# A minibinder along the exposed strand of SUMO

This site on small ubiquitin-related modifier (SUMO) poses a mixed chemical problem. A β-strand offers backbone hydrogen bonds, while the surface around it combines hydrophobic side chains with flexible, positively charged ones. The binder is a 78-residue miniprotein, and every structure and binding outcome described here is computed rather than measured.

Target sequence: MSQDLKPDVKPEGAESGHQSNEHINLKVMGQAGGSVIHFKIKRNTPFKKLITAYCERQGLQKSTIRFMFDGTPMQEDQTPNDLDMEDDDTIEVFQAQTGGF

Starting binder: GILPKVEGNKLFIYLPEGENPEEPDVYTVIEFHASKENIDLVKEKAIEYIEQAKHPDEEYLQLAIKLVEDLKKRLEAQ

This is the structural model for those sequences.
């Protein structure tokens, strides 16, 4: 979240300083072009359920894909709050290297 | 939980994840883009997602079916 150290960041009038464990929407981009599946997840919920649900519904193994937010790998034990996510943020799914390594 | 809804030609289905369907911490959201050509497939797939969910809910299913049928009528009138 923007603070006093970055005065060119948005004014605090934006609703980014959440104190509750509300759901946010996370859109999924990247795999297979135009995924119709996205998620609502509480801010303090680890991504494990989201990642598991995505893989189950897409018929994928976790080892074959990577989830990224803002250029950084998402880990199963992290939460939306750990990554400073906001409502309607996009996560990216990339195919891991194929070829049996 | 969150009820199914239609916005324009889109149908949204919200499926609770995890063990507690009453206050779930994660929903999988299925967004269907409906047209005259695919609306019967959309209905079939929506039913499939709801019936195969971790927490099948008959009232949710019937509401989703009603929304699809209403959407189908609107698409056919276009």
């Amino acid at each position: 979240m923007s603070q006093d150290l970055k005065p060119d960041v948005k004014p605090e009038g934006a609703e980014s300083g959440h104190q509750s464990n509300e759901h946010i929407n996370l859109k999924v981009m990247g795999q297979a072009g135009g995924s119709v599946i996205h998620f609502k997840i509480k801010r303090n919920t680890p991504f494990k359920k989201l990642i598991t649900a995505y893989c189950e519904r897409q018929g994928l193994q976790k080892s074959t894909i990577r989830f990224m937010f803002d250029g950084t790998p998402m880990q199963e034990d992290q939460t939306p709050n750990d990554l400073d996510m906001e409502d309607d943020d996009t996560i990216e799914v990339f195919q891991a290297q194929t070829g049996g390594f | 939980g969150i009820l199914p809804k239609v916005e324009g030609n889109k149908l949204f289905i919200y499926l609770p994840e995890g063990e507690n369907p009453e206050e779930p911490d994660v929903y999988t959201v299925i967004e269907f883009h409906a047209s005259k050509e695919n609306i019967d497939l959309v209905k079939e797939k929506a039913i499939e997602y709801i019936e195969q969910a971790k927490h099948p809910d008959e009232e949710y299913l019937q509401l989703a079916i009603k929304l699809v049928e209403d959407l189908k009528k609107r698409l056919e009138a276009q």

In the starting model, binder Asp25 and the strand 3 residues Tyr27, Val29 and Glu31 pair through their backbones with target Lys42, Lys40, His38 and Val36, respectively. Each variant carries binder mutations and is compared with the parent sequence, the best design up to that point.

## Strand 3 and its surroundings

The E17N/V29A variant is predicted to bind the target far worse. In the parent, binder loop residue Glu17 touches target Ala53 and forms a salt bridge with Arg57, while binder Val29 rests against target His38, Phe39 and Lys40. The variant cannot be placed reliably on the target, so lost charge, lost bulk or both may be responsible.

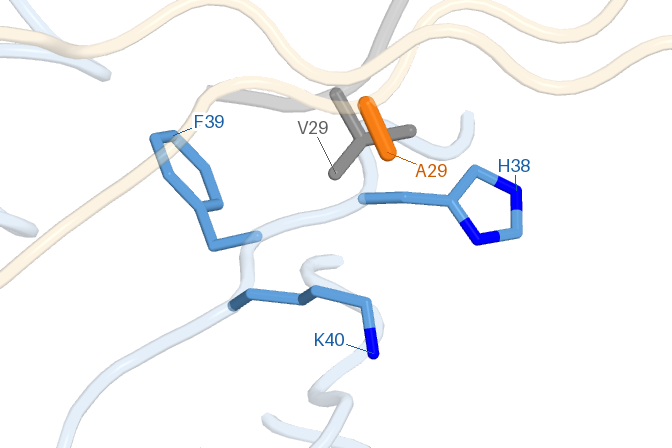
V29A is shown with the old side chain in gray, the new one in orange and target His38, Phe39 and Lys40 in blue. Here and below, any dashes link polar atoms that lie close in one sampled model; the text counts only contacts that most of the models share.

All told, the E76L variant is expected to bind about as well as the parent. Neither side chain at this helix 2 position keeps contact with the target, and the mutation is not retained.

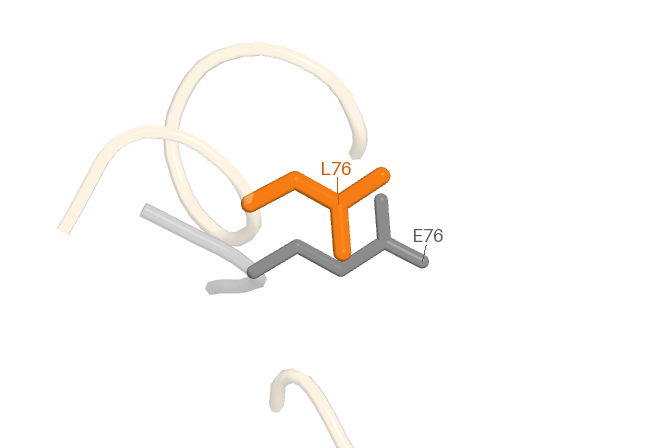
E76L is shown, with no target residue near enough to draw.

The computed effect of E23N/V29I is favorable for binding. Binder loop residue Glu23 only grazes target Lys42, whereas Asn23 hydrogen-bonds to it. Binder Ile29 keeps the contacts of valine and may fill the space better with its extra carbon. Binder Glu31 also gains a hydrogen bond to target His38, while binder Thr28 leaves target Arg57. Neither mutation can be credited alone, and both enter the parent sequence.

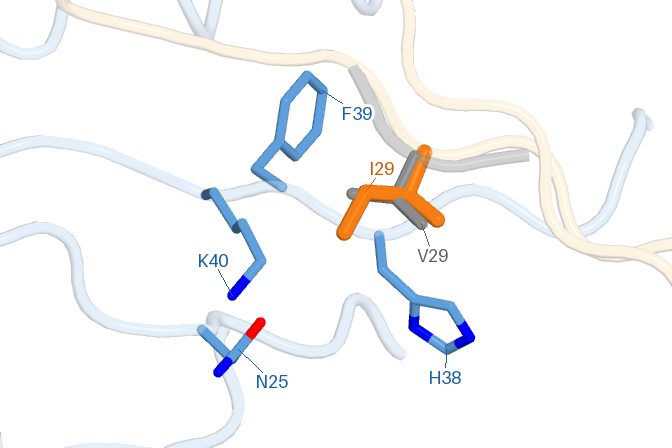
V29I is shown with target Asn25, His38, Phe39 and Lys40.

## Acidic side chains and the loop before strand 3

The predicted affinity of D25N/E31L is far lower than that of the parent. Binder Asn25 keeps its backbone bond but lacks the salt bridges of aspartate to target Lys42 and Lys49. Binder Leu31 loses all the contacts of glutamate with target Val36 and His38, so both ends of the paired segment change at once.

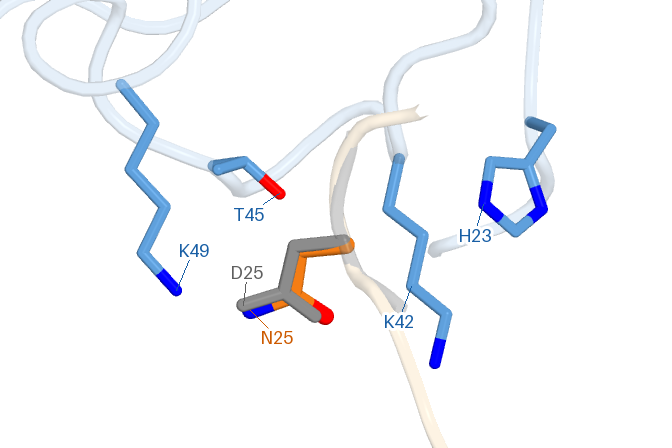
D25N is shown with target His23, Lys42, Thr45 and Lys49.

Relative to the parent sequence, E17D is predicted to disfavor complex formation. Binder Glu17 lies against target Ala53, but Asp17 only brushes Ala53 and Lys49. Because the charge is unchanged, shorter reach is the likely cause.

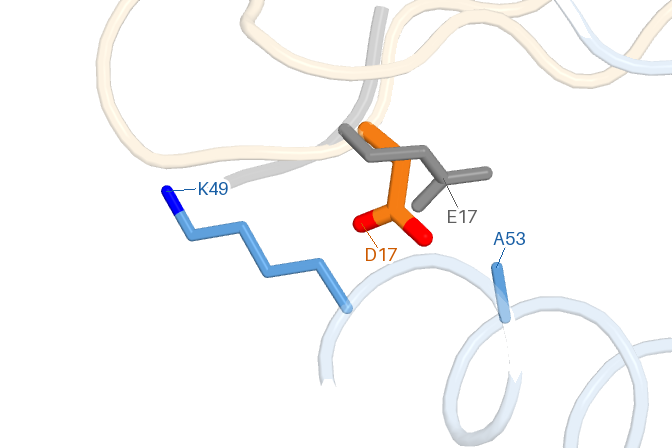
E17D is shown beside target Lys49 and Ala53.

The P24F/D25K variant is modelled as binding far worse. Both backbone bonds, to target His23 and Lys42, persist, but binder Lys25 replaces salt bridges with a positive charge near target Lys42 and Lys49. Repulsion is plausible, as is a looser loop without proline.

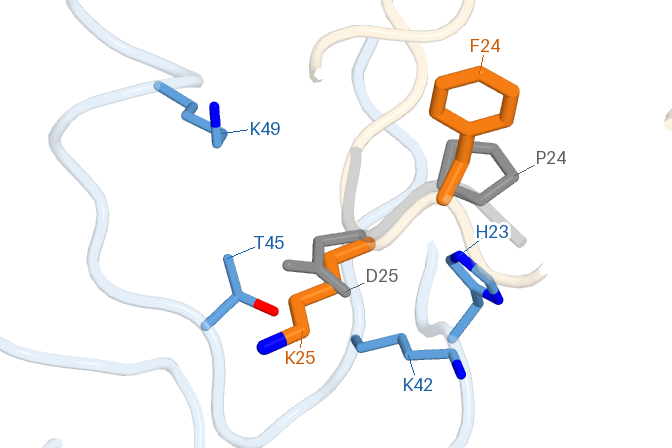
D25K and P24F are shown with target His23, Lys42, Thr45 and Lys49.

## The middle of the paired strand

Overall, Y27R is predicted to bind much more weakly. Binder Tyr27 lays its ring against target His23 and Lys40, whereas arginine keeps only the backbone bond. Binder Ile2 and Ile29 also lose contact with target Lys40 and Phe39, respectively, and new contacts at target Gly34 and Ser35 evidently do not compensate.

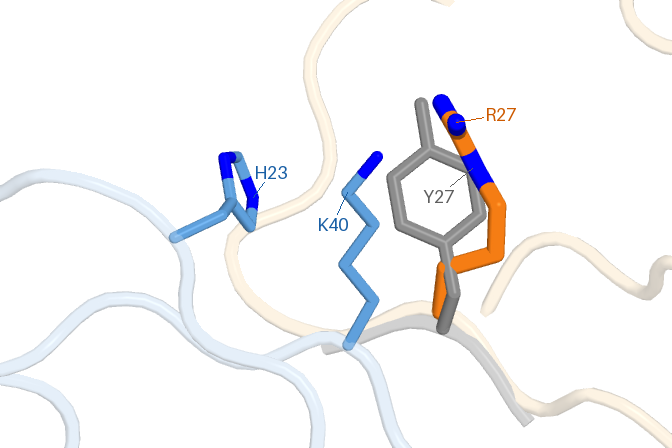
Y27R is shown with target His23 and Lys40.

The modelled effect of L15N/I30L is strongly unfavorable for binding. Binder position 15, in strand 2, scarcely reaches target Arg57 with either side chain. Binder Leu30 loses the contact of isoleucine with target Ile37, and neighboring Glu31 unpairs from target Val36. These losses suggest position 30, although a polar Asn15 could also disturb the fold.

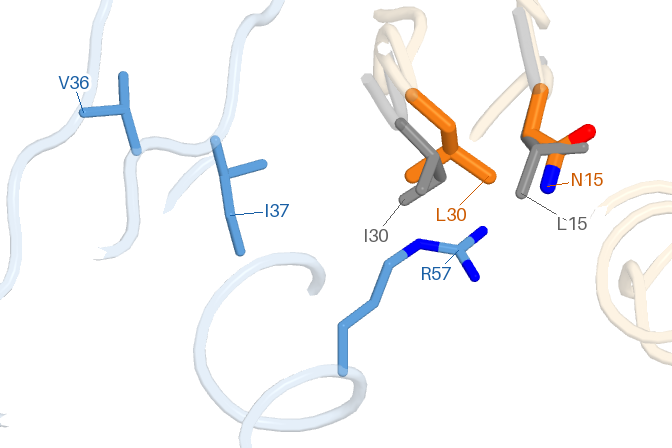
I30L and L15N are shown with target Val36, Ile37 and Arg57.

The computed affinity of I29H is far below that of the parent. Binder His29 stays with target His38 but gives up Phe39 and Lys40. Binder Thr28 also leaves target Phe39, and binder Glu31 releases target Val36. A flat, polar ring appears to fit poorly where a branched aliphatic side chain sits.

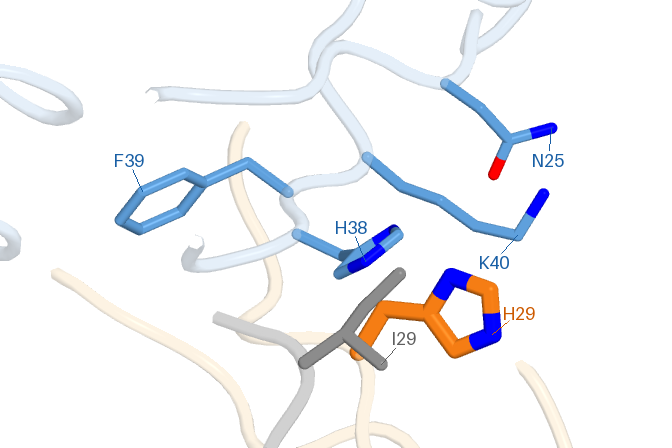
I29H is shown with target Asn25, His38, Phe39 and Lys40.

## Binder position 25 and the target lysines

Relative to the parent sequence, D25N alone is predicted to leave complex formation essentially unaffected, and it is not retained. The salt bridges to target Lys42 and Lys49 disappear while the backbone bond remains. Those bridges therefore seem dispensable, which implicates E31L, alone or in combination, in the earlier D25N/E31L loss.

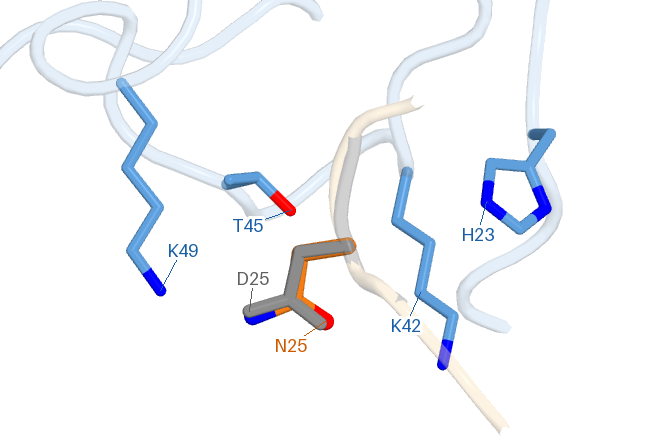
D25N is shown among target His23, Lys42, Thr45 and Lys49.

The D25P/E31A variant is expected to bind far worse. Binder Pro25 loses the salt bridges but still bonds to the backbone of target Lys42, whereas binder Ala31 holds neither target Val36 nor His38. Position 31 is again suspect, although proline may add strain.

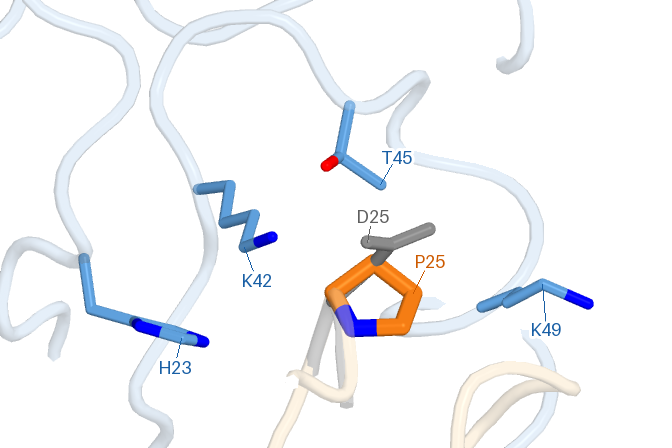
D25P is shown with target His23, Lys42, Thr45 and Lys49.

## The cluster around target Lys40

All told, I2P is predicted to bind more strongly, and it joins the parent sequence. Both isoleucine and proline at this binder loop position lie against target Lys40, so the contacts do not explain the gain. Proline may stiffen the amino terminus.

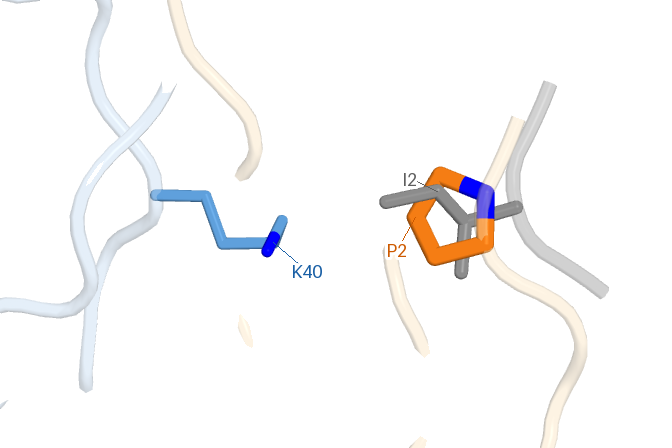
I2P is shown beside target Lys40.

The computed effect of Y14F is roughly neutral for binding. Either ring in binder strand 2 rests on target Lys40, suggesting that the hydroxyl adds little. The parent keeps tyrosine.

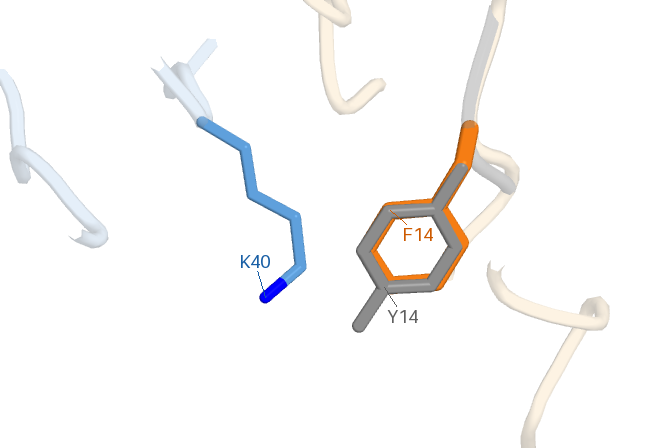
Y14F is shown beside target Lys40.

The predicted affinity of Y27D is far lower than that of the parent. Binder Asp27 retains only its backbone bond, and binder Pro2 and Tyr14 also lose target Lys40. A new salt bridge from binder Glu19 to target Lys49 does not offset this. Since both charges fare badly at position 27, the missing ring is the likely cause.

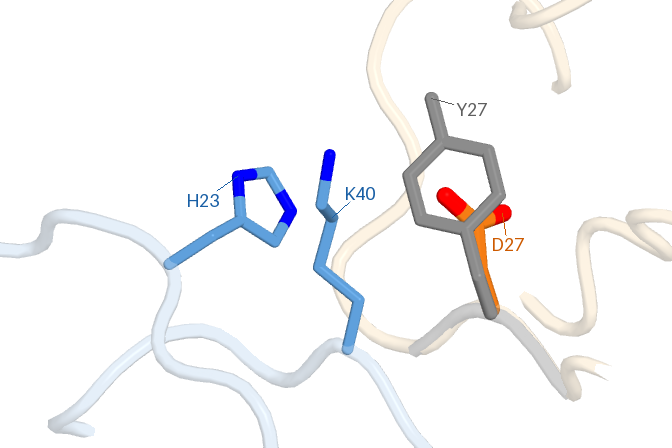
Y27D is shown with target His23 and Lys40.

## The flanks of the paired strand

Relative to the parent sequence, P24Q/F32A is predicted to disfavor complex formation strongly. Binder Gln24 keeps the backbone bond to target His23, and binder Ala32 loses only a glancing contact with target Ser35. However, binder Ile30 leaves target Ile37 and binder Glu31 unpairs from target Val36, suggesting an indirect effect of one or both mutations.

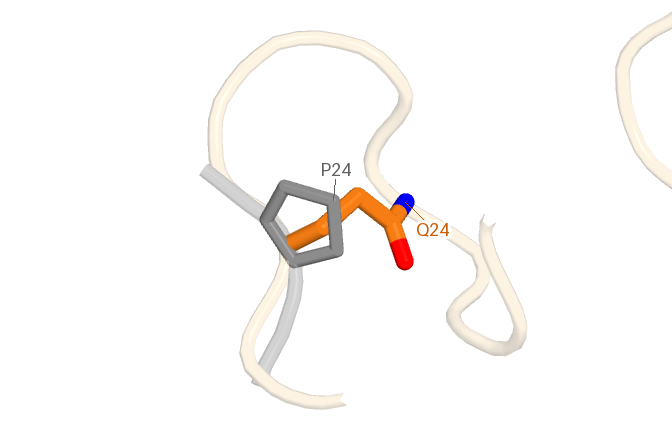
P24Q is shown, with no target residue near enough to draw.

The I30L variant is modelled as binding far worse. Contact with target Ile37 vanishes, and binder Glu31 loses its hydrogen bonds to target Val36 and His38. Isoleucine branches at the β-carbon and favors strand geometry, which may explain why its isomer cannot substitute. This mutation could by itself account for the L15N/I30L result.

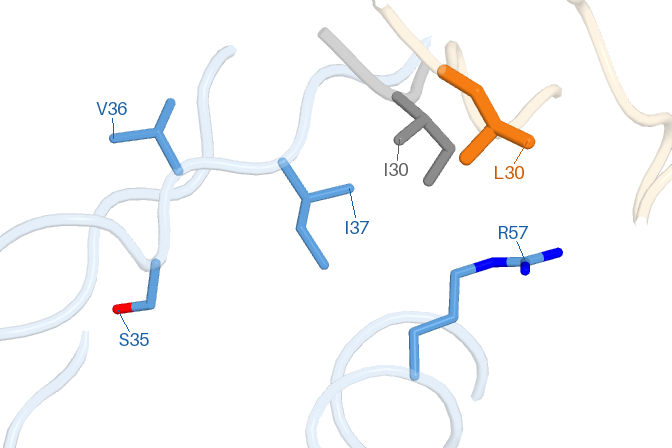
I30L is shown with target Ser35, Val36, Ile37 and Arg57.

Overall, D25Q/T28W is predicted to bind much more weakly, and no dependable bound structure emerges. In the parent, binder Thr28 sits against target Phe39 and Arg57, where tryptophan may be too large. The tolerance of asparagine at binder position 25 supports that reading without clearing glutamine.

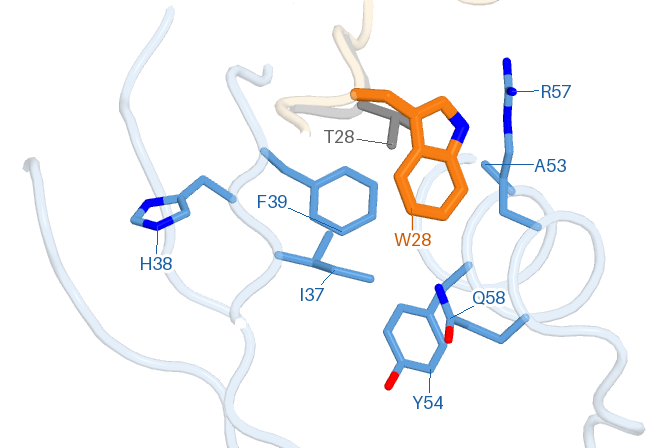
T28W is shown with target Ile37, His38, Phe39, Ala53, Tyr54, Arg57 and Gln58.

The computed effect of D25E/E31Y is strongly unfavorable for binding. Binder Glu25 keeps the backbone bond and the salt bridge to target Lys49, though not the bridge to Lys42. Binder Tyr31 touches target His38 but hydrogen-bonds to neither it nor Val36, so fraying at this end of the strand is again plausible.

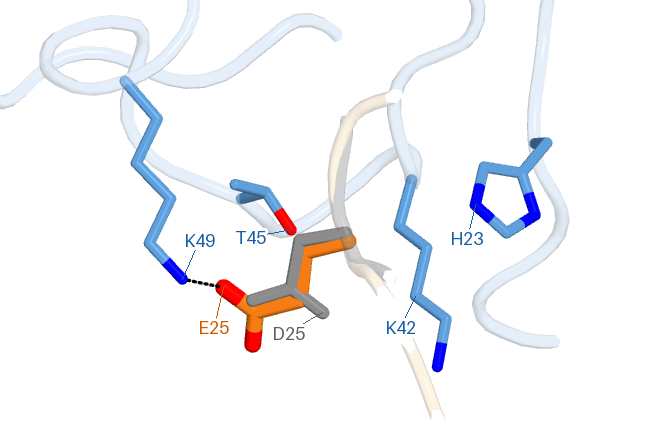
D25E is shown with target His23, Lys42, Thr45 and Lys49.

The predicted affinity of Y49H is about the same as that of the parent, and it is not retained. Binder Tyr49, in helix 1, skims target Ser35 and Arg57, and histidine skims only Arg57. Binder Ile30 loses contact with target Ile37 here too, suggesting that this contact alone is not decisive.

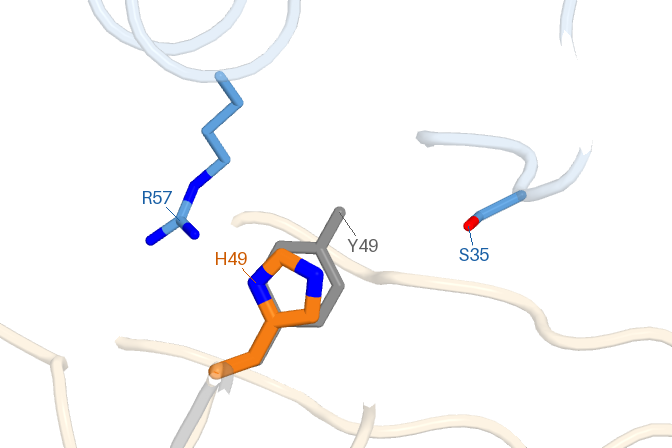
Y49H is shown with target Ser35 and Arg57.

## The assembled interface

The best design carries I2P/E23N/V29I. Its interface is modelled with confidence, and it is predicted to bind far better than the starting binder.

Final binder: GPLPKVEGNKLFIYLPEGENPENPDVYTIIEFHASKENIDLVKEKAIEYIEQAKHPDEEYLQLAIKLVEDLKKRLEAQ

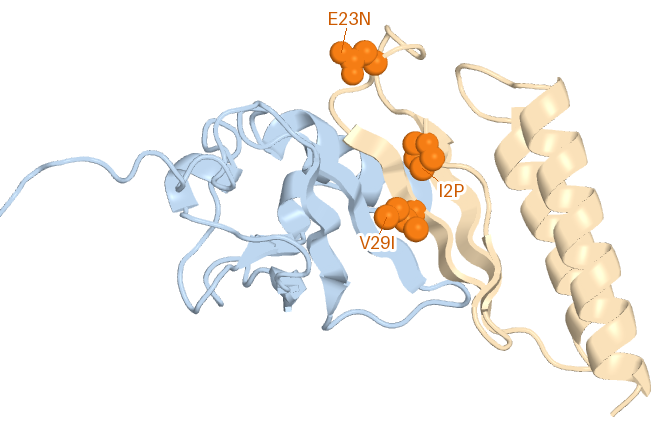
The final complex shows the target in pale blue, the binder in pale orange and side chains that differ from the start as orange spheres.

The predictions favor a binder whose positions 25, 27, 29 and 31 pair with the target backbone from Lys42 to Val36. Every variant that loses the bond to target Val36 has much weaker predicted binding. At that end, the models prefer β-branched Ile30 and a Glu31 that hydrogen-bonds to target His38, although position 31 is never mutated alone.

In the middle of the binder strand, they favor aromatic Tyr27, a branched aliphatic residue at 29 and probably a compact one at 28. In the surrounding binder positions, they favor proline at 2 and the reach of glutamate at 17, with Asn23 supported only alongside Ile29. They accept tyrosine or phenylalanine at 14, and aspartate or asparagine at 25.

The predictions argue against a charged residue at binder position 27, histidine at 29, leucine at 30 and aspartate at 17. Less certainly, they discourage lysine at 25, tryptophan at 28 and replacement of Pro24, Glu31 or Phe32. Despite its positive charge, this site appears to reward continuous strand pairing and well-fitted side chains more than salt bridges.